A binder for this cupin domain-containing protein from Cytophagales faces a mixed surface of strands and loops, where aliphatic and aromatic side chains lie among amides and acids. The chemical problem is to cover the greasy groups without stripping polar ones of water and leaving them unpaired.

The target sequence is: MEINAQNKIVRNELQNINVEKREVSLIRIVEIEFQAGQNAPLHNHPCPIVGQIVSGTCLVQIDGENPQFLKSGDTFYEPANTQIIHFDNYSQTEPMKFIAYYLTNGEKDLTEILETKEK

The starting design, a 90-residue helical minibinder, is: SRRRFTRAELERIMVGALLMLFGGEMSEEAEEGMKEIEKDYGEEVKEVSRQTREALRKAKSEEEREKVFLESFAKLEAIARKILEDQERQ

The predicted pose of the binder on its target:
Amino acid sequence: MEINAQNKIVRNELQNINVEKREVSLIRIVEIEFQAGQNAPLHNHPCPIVGQIVSGTCLVQIDGENPQFLKSGDTFYEPANTQIIHFDNYSQTEPMKFIAYYLTNGEKDLTEILETKEK
Amino acid sequence: SRRRFTRAELERIMVGALLMLFGGEMSEEAEEGMKEIEKDYGEEVKEVSRQTREALRKAKSEEEREKVFLESFAKLEAIARKILEDQERQ
């Protein structure tokens, strides 16, 4: 008779991110939902952000990188002080939801919208 | 004189134009930028658009459509690099 082995904890590394050394004294965790077809404006953040797509499909492009599609369960990283070219709900029919973790050190404004030239 | 674009502006405009080909709406920002780009690069952009529509007709899954998107973006990125290079020469 063989005793059943106990199930081992399974660990899957989703992402491994090198972040500039910095102090983090306050983490803000925000659940965000984009309506169908909703796009973020061009923006940046004064702190690094990590997060995970809960549902839907996100088109993301960090300045200097190629765009990519993120699906439910995929993680993402937005470097501090780096332009976010696109962070968009790719679907024209379904919402997209994600959780963002802002790794802050007391910054009050977590997103700076960058204007595109109009004239 | 010609509007001068940053790399980020061009990429937002071009991704916006692609999203429209995939069934979305083009923002005012993307429409204005694309009109300006088309003044000197209209034939190149039009060719990418034709290739994208053809590839989309053949795509049979959302995964294939996303691949078409990324491939078409690479073609538009080449145009964006040319625009930036041309701006440096002016």

Every structure and every change in binding here is computed, not measured. Each step edits the best design so far and is compared with it.

Here's my read on R3S/E29K/E66K: probably no real difference in predicted affinity. In binder helix 3, K66 gives up the glutamate's salt bridge to target K71 but still rests on target F69. In helix 2, K29 leaves target T116 and only grazes target E115, while loop residue S3 loses a faint contact with target K117. The salt bridge seems dispensable in this combination. The starting design stays.

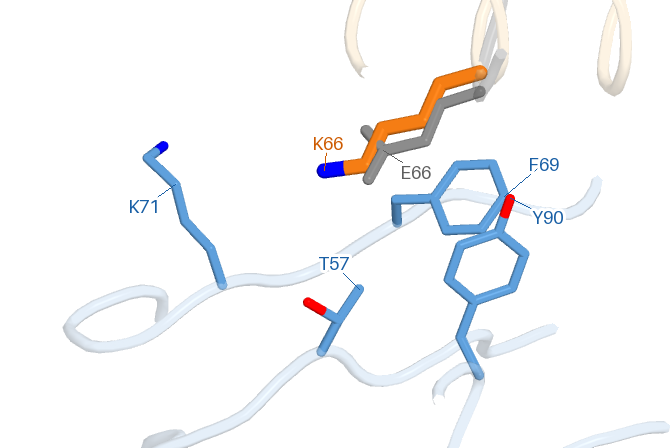
E66K beside target T57, F69, K71 and Y90, with the old side chain gray, the new one orange and target residues blue. Dashes in these pictures mark polar contacts in a single prediction; the discussion ignores those that don't recur across predictions.

The binder is altered by E11K/R12E/L70A, and its predicted grip is greatly loosened. Beforehand, in helix 1, E11 hydrogen-bonds to target Q61 and R12 to the backbone of target A40 and I85, while L70 in helix 3 covers target P67 and F69. The variant cannot be placed reliably. Glutamate cannot donate arginine's hydrogen bonds and alanine covers less than leucine, but the blame cannot be apportioned.

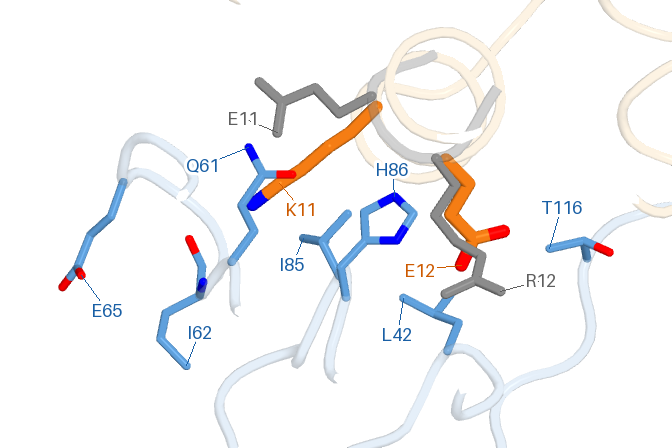
R12E and E11K, laid onto the earlier design's pose, near target L42, Q61, I85 and H86.

Here's what R12L does to this binder: it leaves predicted affinity about unchanged. Arginine's hydrogen bonds to the target backbone go, as does its packing on target P41, L42 and H86. Leucine lies against target I85 and T116. Nonpolar contact may compensate, or the hydrogen bonds may barely repay the cost of taking arginine out of water.

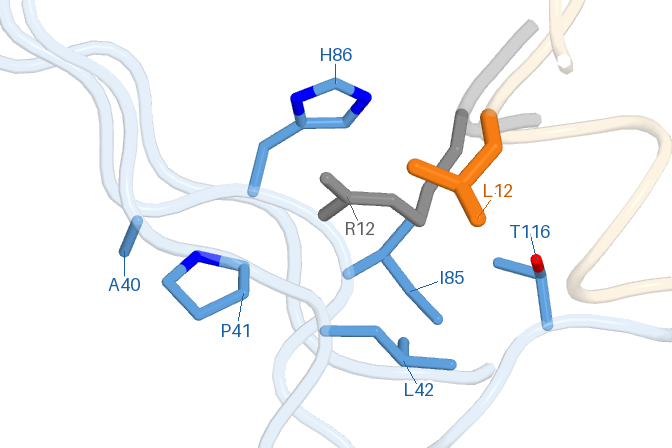
R12L among target A40, P41, L42, I85, H86 and T116.

The R12L/L19F/G23S variant is predicted to associate about as readily as the best design so far. Along helix 1, L12 now packs only on target T116, F19 covers target L59 and Y90 as leucine does, and S23 makes fuller contact with target Q92. The extra bulk brings no net benefit, and nothing is kept.

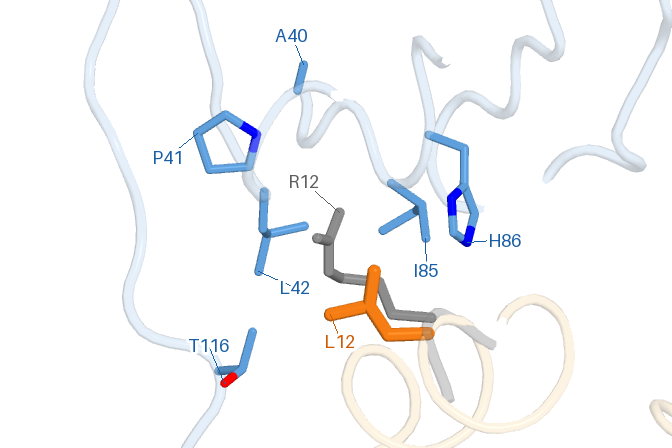
R12L within R12L/L19F/G23S, near target P41, L42, I85 and T116.

My read on R12M/E66Y/F73N is a probable large loss in computed affinity, with no dependable bound structure. Earlier steps tolerate losing the arginine's hydrogen bonds and the salt bridge to target K71. Suspicion therefore falls on polar asparagine replacing the ring against target P67, or on tyrosine's bulk beside target F69, though neither is isolated.

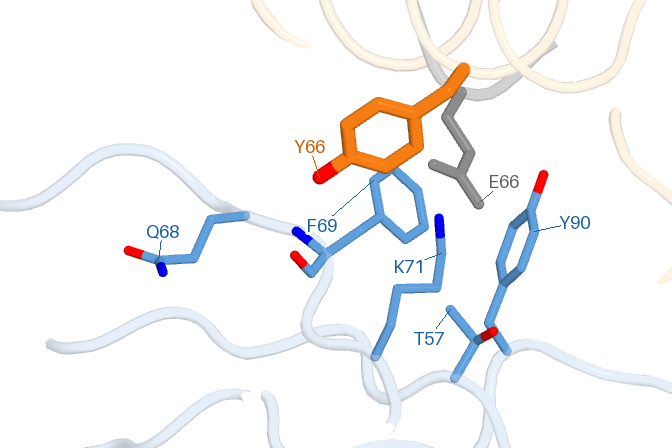
E66Y, laid onto the earlier design's pose, near target F69, K71 and Y90.

Altering the binder by E62Y loosens its predicted grip. The helix 3 glutamate hydrogen-bonds to target Y90, and with tyrosine the binder's placement becomes uncertain. A carboxylate is a good acceptor for a phenolic hydroxyl, so the lost bond may matter, as may the room a ring needs.

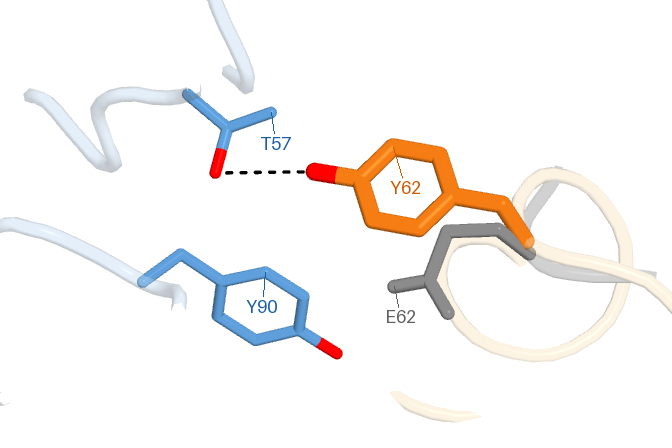
E62Y beside target T57 and Y90.

Here's what E11Q does: it raises predicted affinity, and it is carried forward. Glutamine still lies against target Q61 but loses the hydrogen bond, and binder R12 comes off target H86. These contacts do not explain the gain. One possibility is that a neutral amide sits more comfortably than an acid near target D63 and E65.

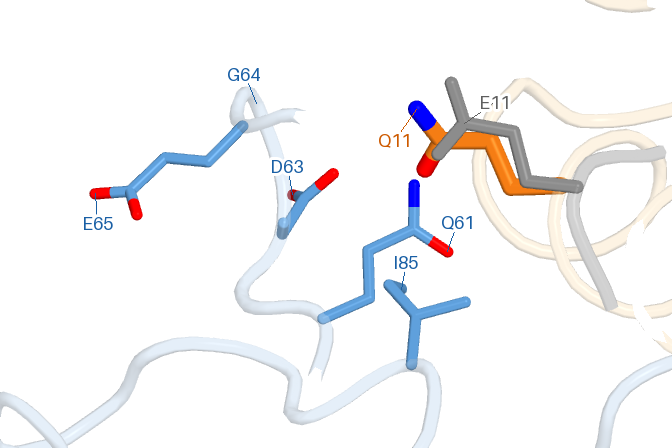
E11Q among target Q61, D63, G64, E65 and I85.

The E9N/L19N/F69I/L70V variant is expected to associate far less readily than the best design so far, and no convincing complex emerges. Before the edits, E9 in helix 1 bonds to the backbone of target K117 and E118, while binder L19, F69 and L70 together cover target L59, P67, F69 and Y90. Making one of these polar and shrinking the others plausibly undoes that hydrophobic patch.

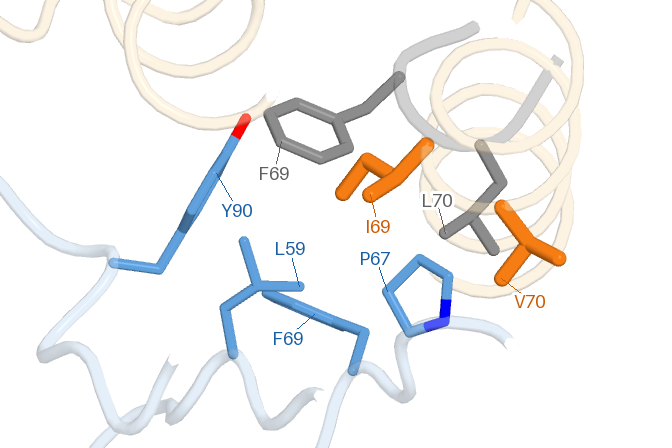
Binder edits F69I and L70V opposite target L59, P67, F69 and Y90.

I read E29D/E66D/L70I as probably a large loss in predicted affinity. The original residues hydrogen-bond to target T116, pair with target K71 and cover target P67 and F69, respectively, and the variant has no trustworthy placement. The edits look conservative, but aspartate has a shorter reach and isoleucine branches nearer the backbone. Both also suit helices less well than the residues they replace, which may contribute.

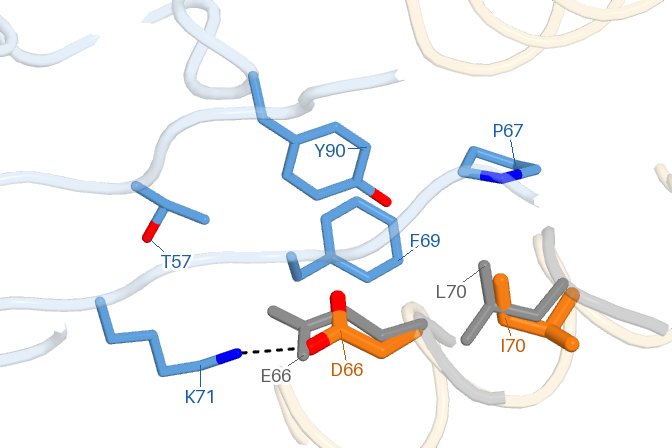
E66D and L70I near target P67, F69 and K71.

The binder is altered by E9P/L19K/E32K/E66L, and its modelled hold is much weaker, without a clear bound arrangement. Proline may disturb helix 1 where E9 meets target T116, K117 and E118, and lysine brings charge to target L59 and Y90. Binder L66 cannot pair with target K71, while E32 in helix 2 has no steady contact to lose. Several faults may add up.

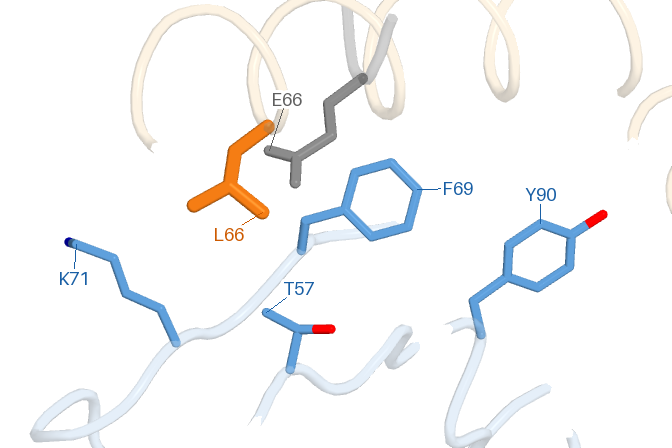
E66L beside target T57, F69, K71 and Y90.

Here's what L19Y does to this binder: it raises predicted affinity greatly, and it is kept. Tyrosine preserves leucine's packing on target L59 and Y90 and also reaches target D88, to which it hydrogen-bonds. Elsewhere, binder A8 meets target L42, R12 regains target H86, and Q11 stops packing on target Q61. Phenylalanine here brings no gain in its earlier combination, which points, with that caveat, to the hydroxyl: the ring covers nonpolar surface while its tip satisfies a neighboring acid.

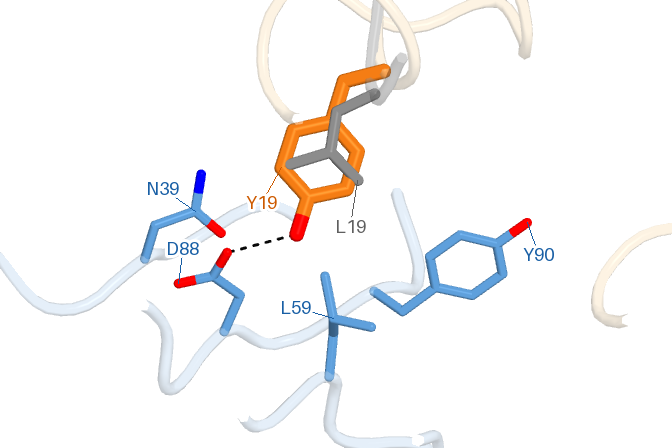
L19Y among target N39, L59, D88 and Y90.

The G23Q/E25Q/M26D/E31R variant is predicted to associate more readily, and all four edits are carried forward. None of the old residues holds a steady target contact. Now Q23, at the end of helix 1, hydrogen-bonds to target Y90, loop residue Q25 bonds to target N39 and the backbone of target G37, and both lean on target Q92. Binder D26 and R31 make no lasting contact, Q11 gains target I85, and E29 loses its bond to target T116. The new glutamines are the likeliest contributors, though neither is tested alone.

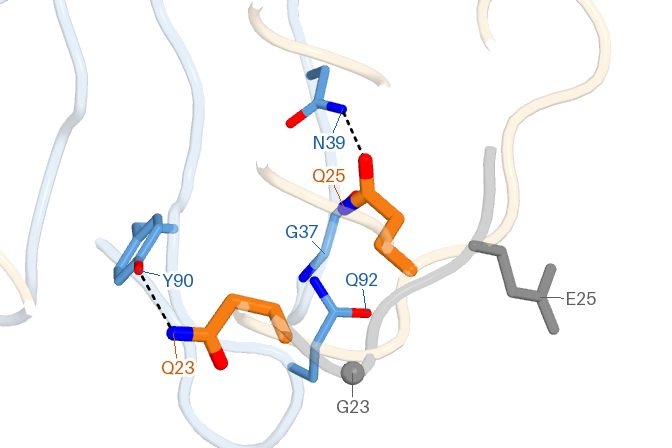
G23Q and E25Q near target G37, N39, Y90 and Q92.

My read on T6R/F69G/F73M is probably a steep fall in predicted affinity, with the complex left unresolved. In the best design so far, loop residue T6 touches target E118, F73 sits on target P67, and binder F69 spans target L59, F69 and Y90. Glycine removes that whole side chain and tends to destabilize helices, making it the leading suspect, although an unproven one.

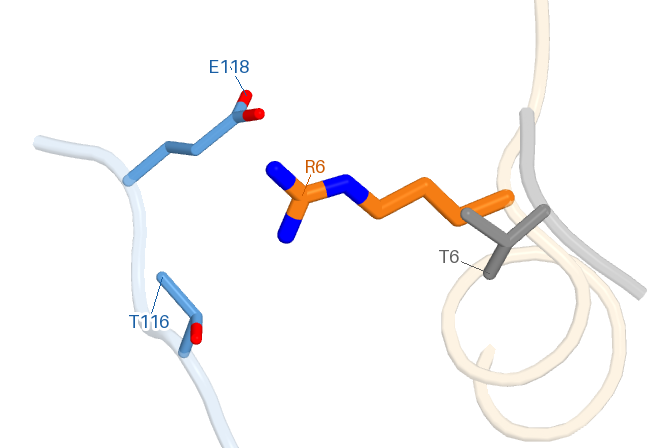
T6R beside target T116 and E118.

Altering the binder by F22H/E62Q/L70R greatly loosens its computed grip. In helix 1, H22 gains a hydrogen bond to target Y90, which Q62, like the glutamate before it, only brushes. Binder R70 loses target P67 and scarcely reaches target F69. The likely lesson is that an added hydrogen bond need not repay lost hydrophobic packing.

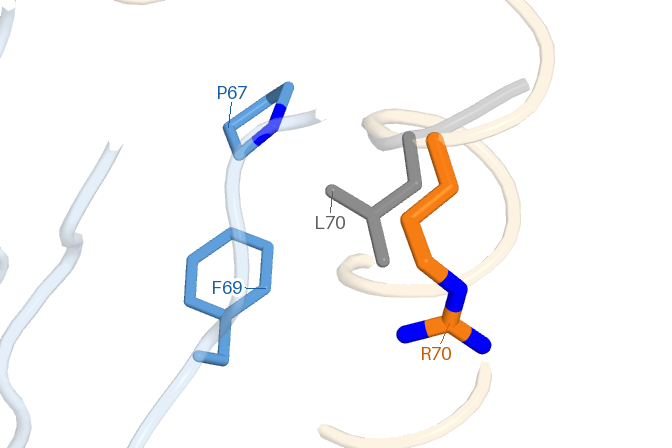
L70R opposite target P67 and F69.

Here's what E9D/R12A/F69M/L70Y does: it sharply lowers predicted affinity, leaving no reliable pose to inspect. The helix 1 edits shorten side chains that reach target T116 and K117 and the area around target L42 and H86. The helix 3 edits reshape the cover over target L59, P67, F69 and Y90. Either pair, or both, could be responsible.

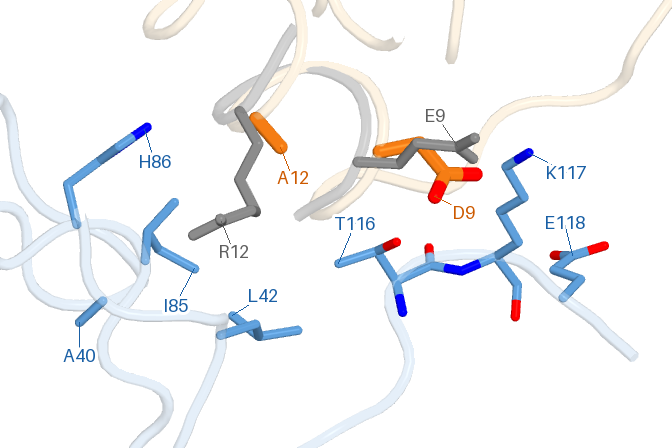
R12A and E9D, laid onto the earlier design's pose, near target L42, I85, H86, T116 and K117.

The A17S/E66Q/F73Y variant is expected to associate more readily, and it becomes the best design so far. Binder Y73 keeps the ring on target P67, adds target N66 and hydrogen-bonds to target Q61. Q66 stays on target F69 without the salt bridge, and S17 has no steady contact. Helix 1 adjusts: Q11 trades a bond to target Q61 for bonds to target D63 and the G64 backbone, R7 meets target G64, and contacts with target A40 and L42 lapse. The new hydroxyl may drive the gain, but it is not isolated.

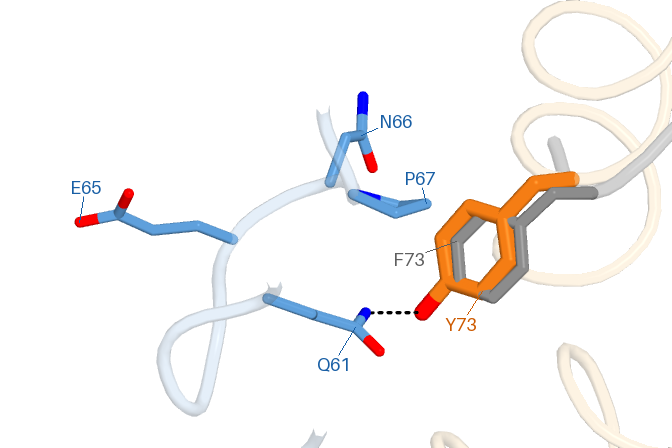
F73Y among target Q61, E65, N66 and P67.

I read F69W/L70E/Y73F as probably a large loss in modelled affinity. Binder W69 no longer covers target L59, E70 leaves target P67, and F73, lacking the hydroxyl for target Q61, lies on target L59, P67 and H86. The whole binder shifts, and Q11 returns from target D63 and G64 to Q61. An oversized ring, a charge on nonpolar surface and the lost hydroxyl could each contribute.

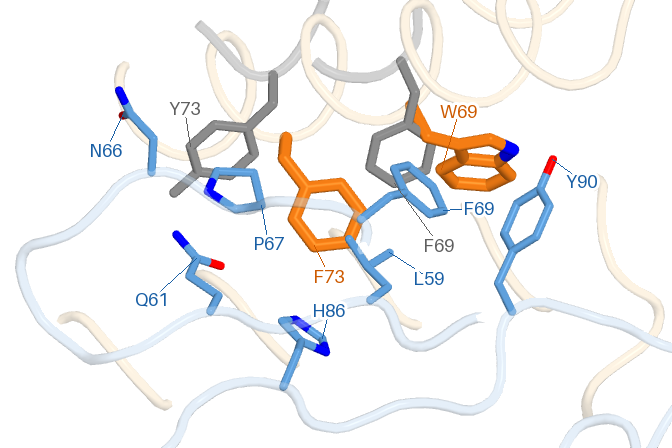
Binder edits Y73F and F69W near target L59, Q61, P67, F69 and H86.

The binder is altered by R12K/Q23L/E29Y, and its predicted grip stays much as it was, so the edits are not kept. K12 loses the bond to the target I85 backbone and only skims that area, and Y29 drops a marginal contact with target T116. L23 still packs on target Y90 and Q92 without hydrogen bonds, and Q25 loses its bond to target G37. Packing at binder position 23 may thus matter more than the amide.

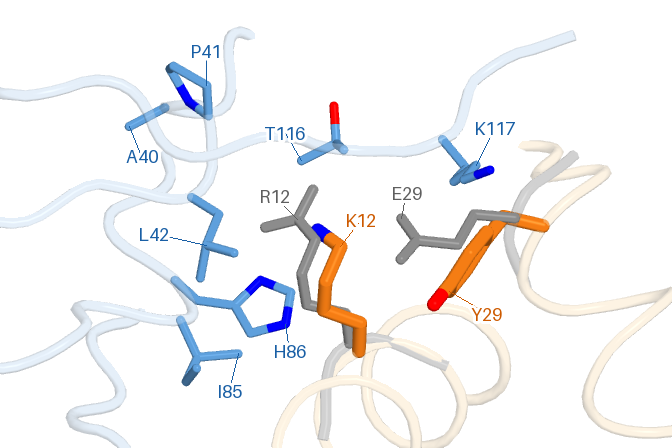
R12K and E29Y near target I85, H86, T116 and K117.

Here's what Q11Y does to this binder: it lowers predicted affinity. Tyrosine keeps contact with target I85 but forfeits glutamine's hydrogen bonds to target D63 and the G64 backbone. Binder R12 also lets go of target I85, and R7 moves from target G64 to Q83. This polar loop seems to suit a flexible amide better than a rigid ring.

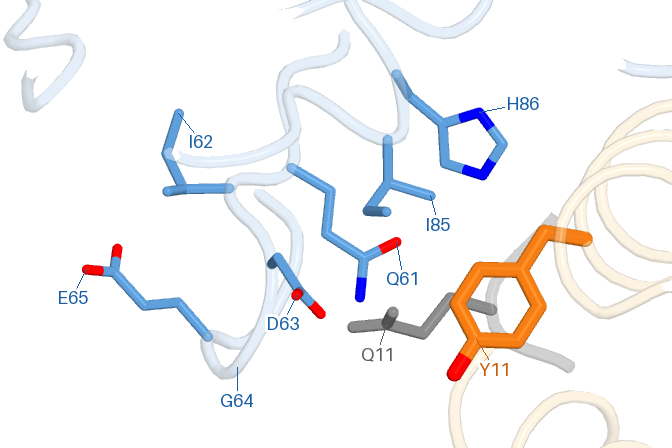
Q11Y among target Q61, D63, G64 and I85.

The overall best design carries E11Q/A17S/L19Y/G23Q/E25Q/M26D/E31R/E66Q/F73Y. It is predicted to bind far better than the start, with a confidently modelled interface.

Its sequence is: SRRRFTRAELQRIMVGSLYMLFQGQDSEEAREGMKEIEKDYGEEVKEVSRQTREALRKAKSEEERQKVFLESYAKLEAIARKILEDQERQ

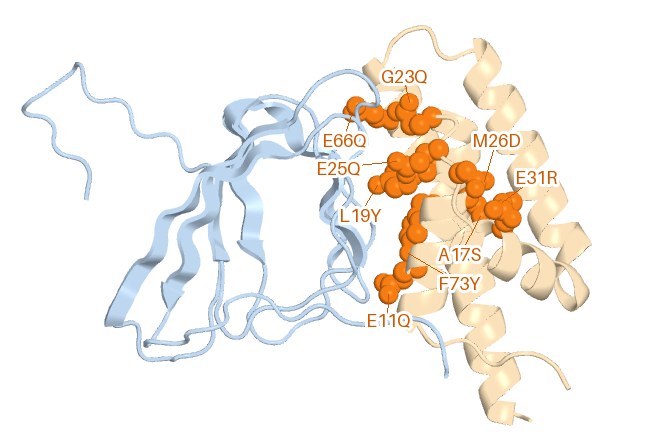
The whole final complex, target pale blue and binder pale orange, with side chains that differ from the start as orange spheres.

The predictions favor a hydrophobic center bordered by neutral hydrogen-bonding groups. Binder F69 and L70 cover target L59, P67, F69 and Y90, with binder V15 on target H86. The clearest preferences, each shown by a single edit, are tyrosine at binder position 19, reaching target D88, and glutamine at 11, beside target D63 and G64. Combined edits support tyrosine at 73 for target Q61, and glutamines at 23 and 25 for target Y90, Q92, G37 and N39. Binder position 12 tolerates leucine or lysine, and 66 can do without its salt bridge.

The predictions disfavor tyrosine at binder positions 11 and 62, as well as combinations that put asparagine or lysine at 19 or remove the ring at 73. Above all, they favor leaving binder F69 and L70 alone: every variant that changes either fares far worse, though always alongside other edits.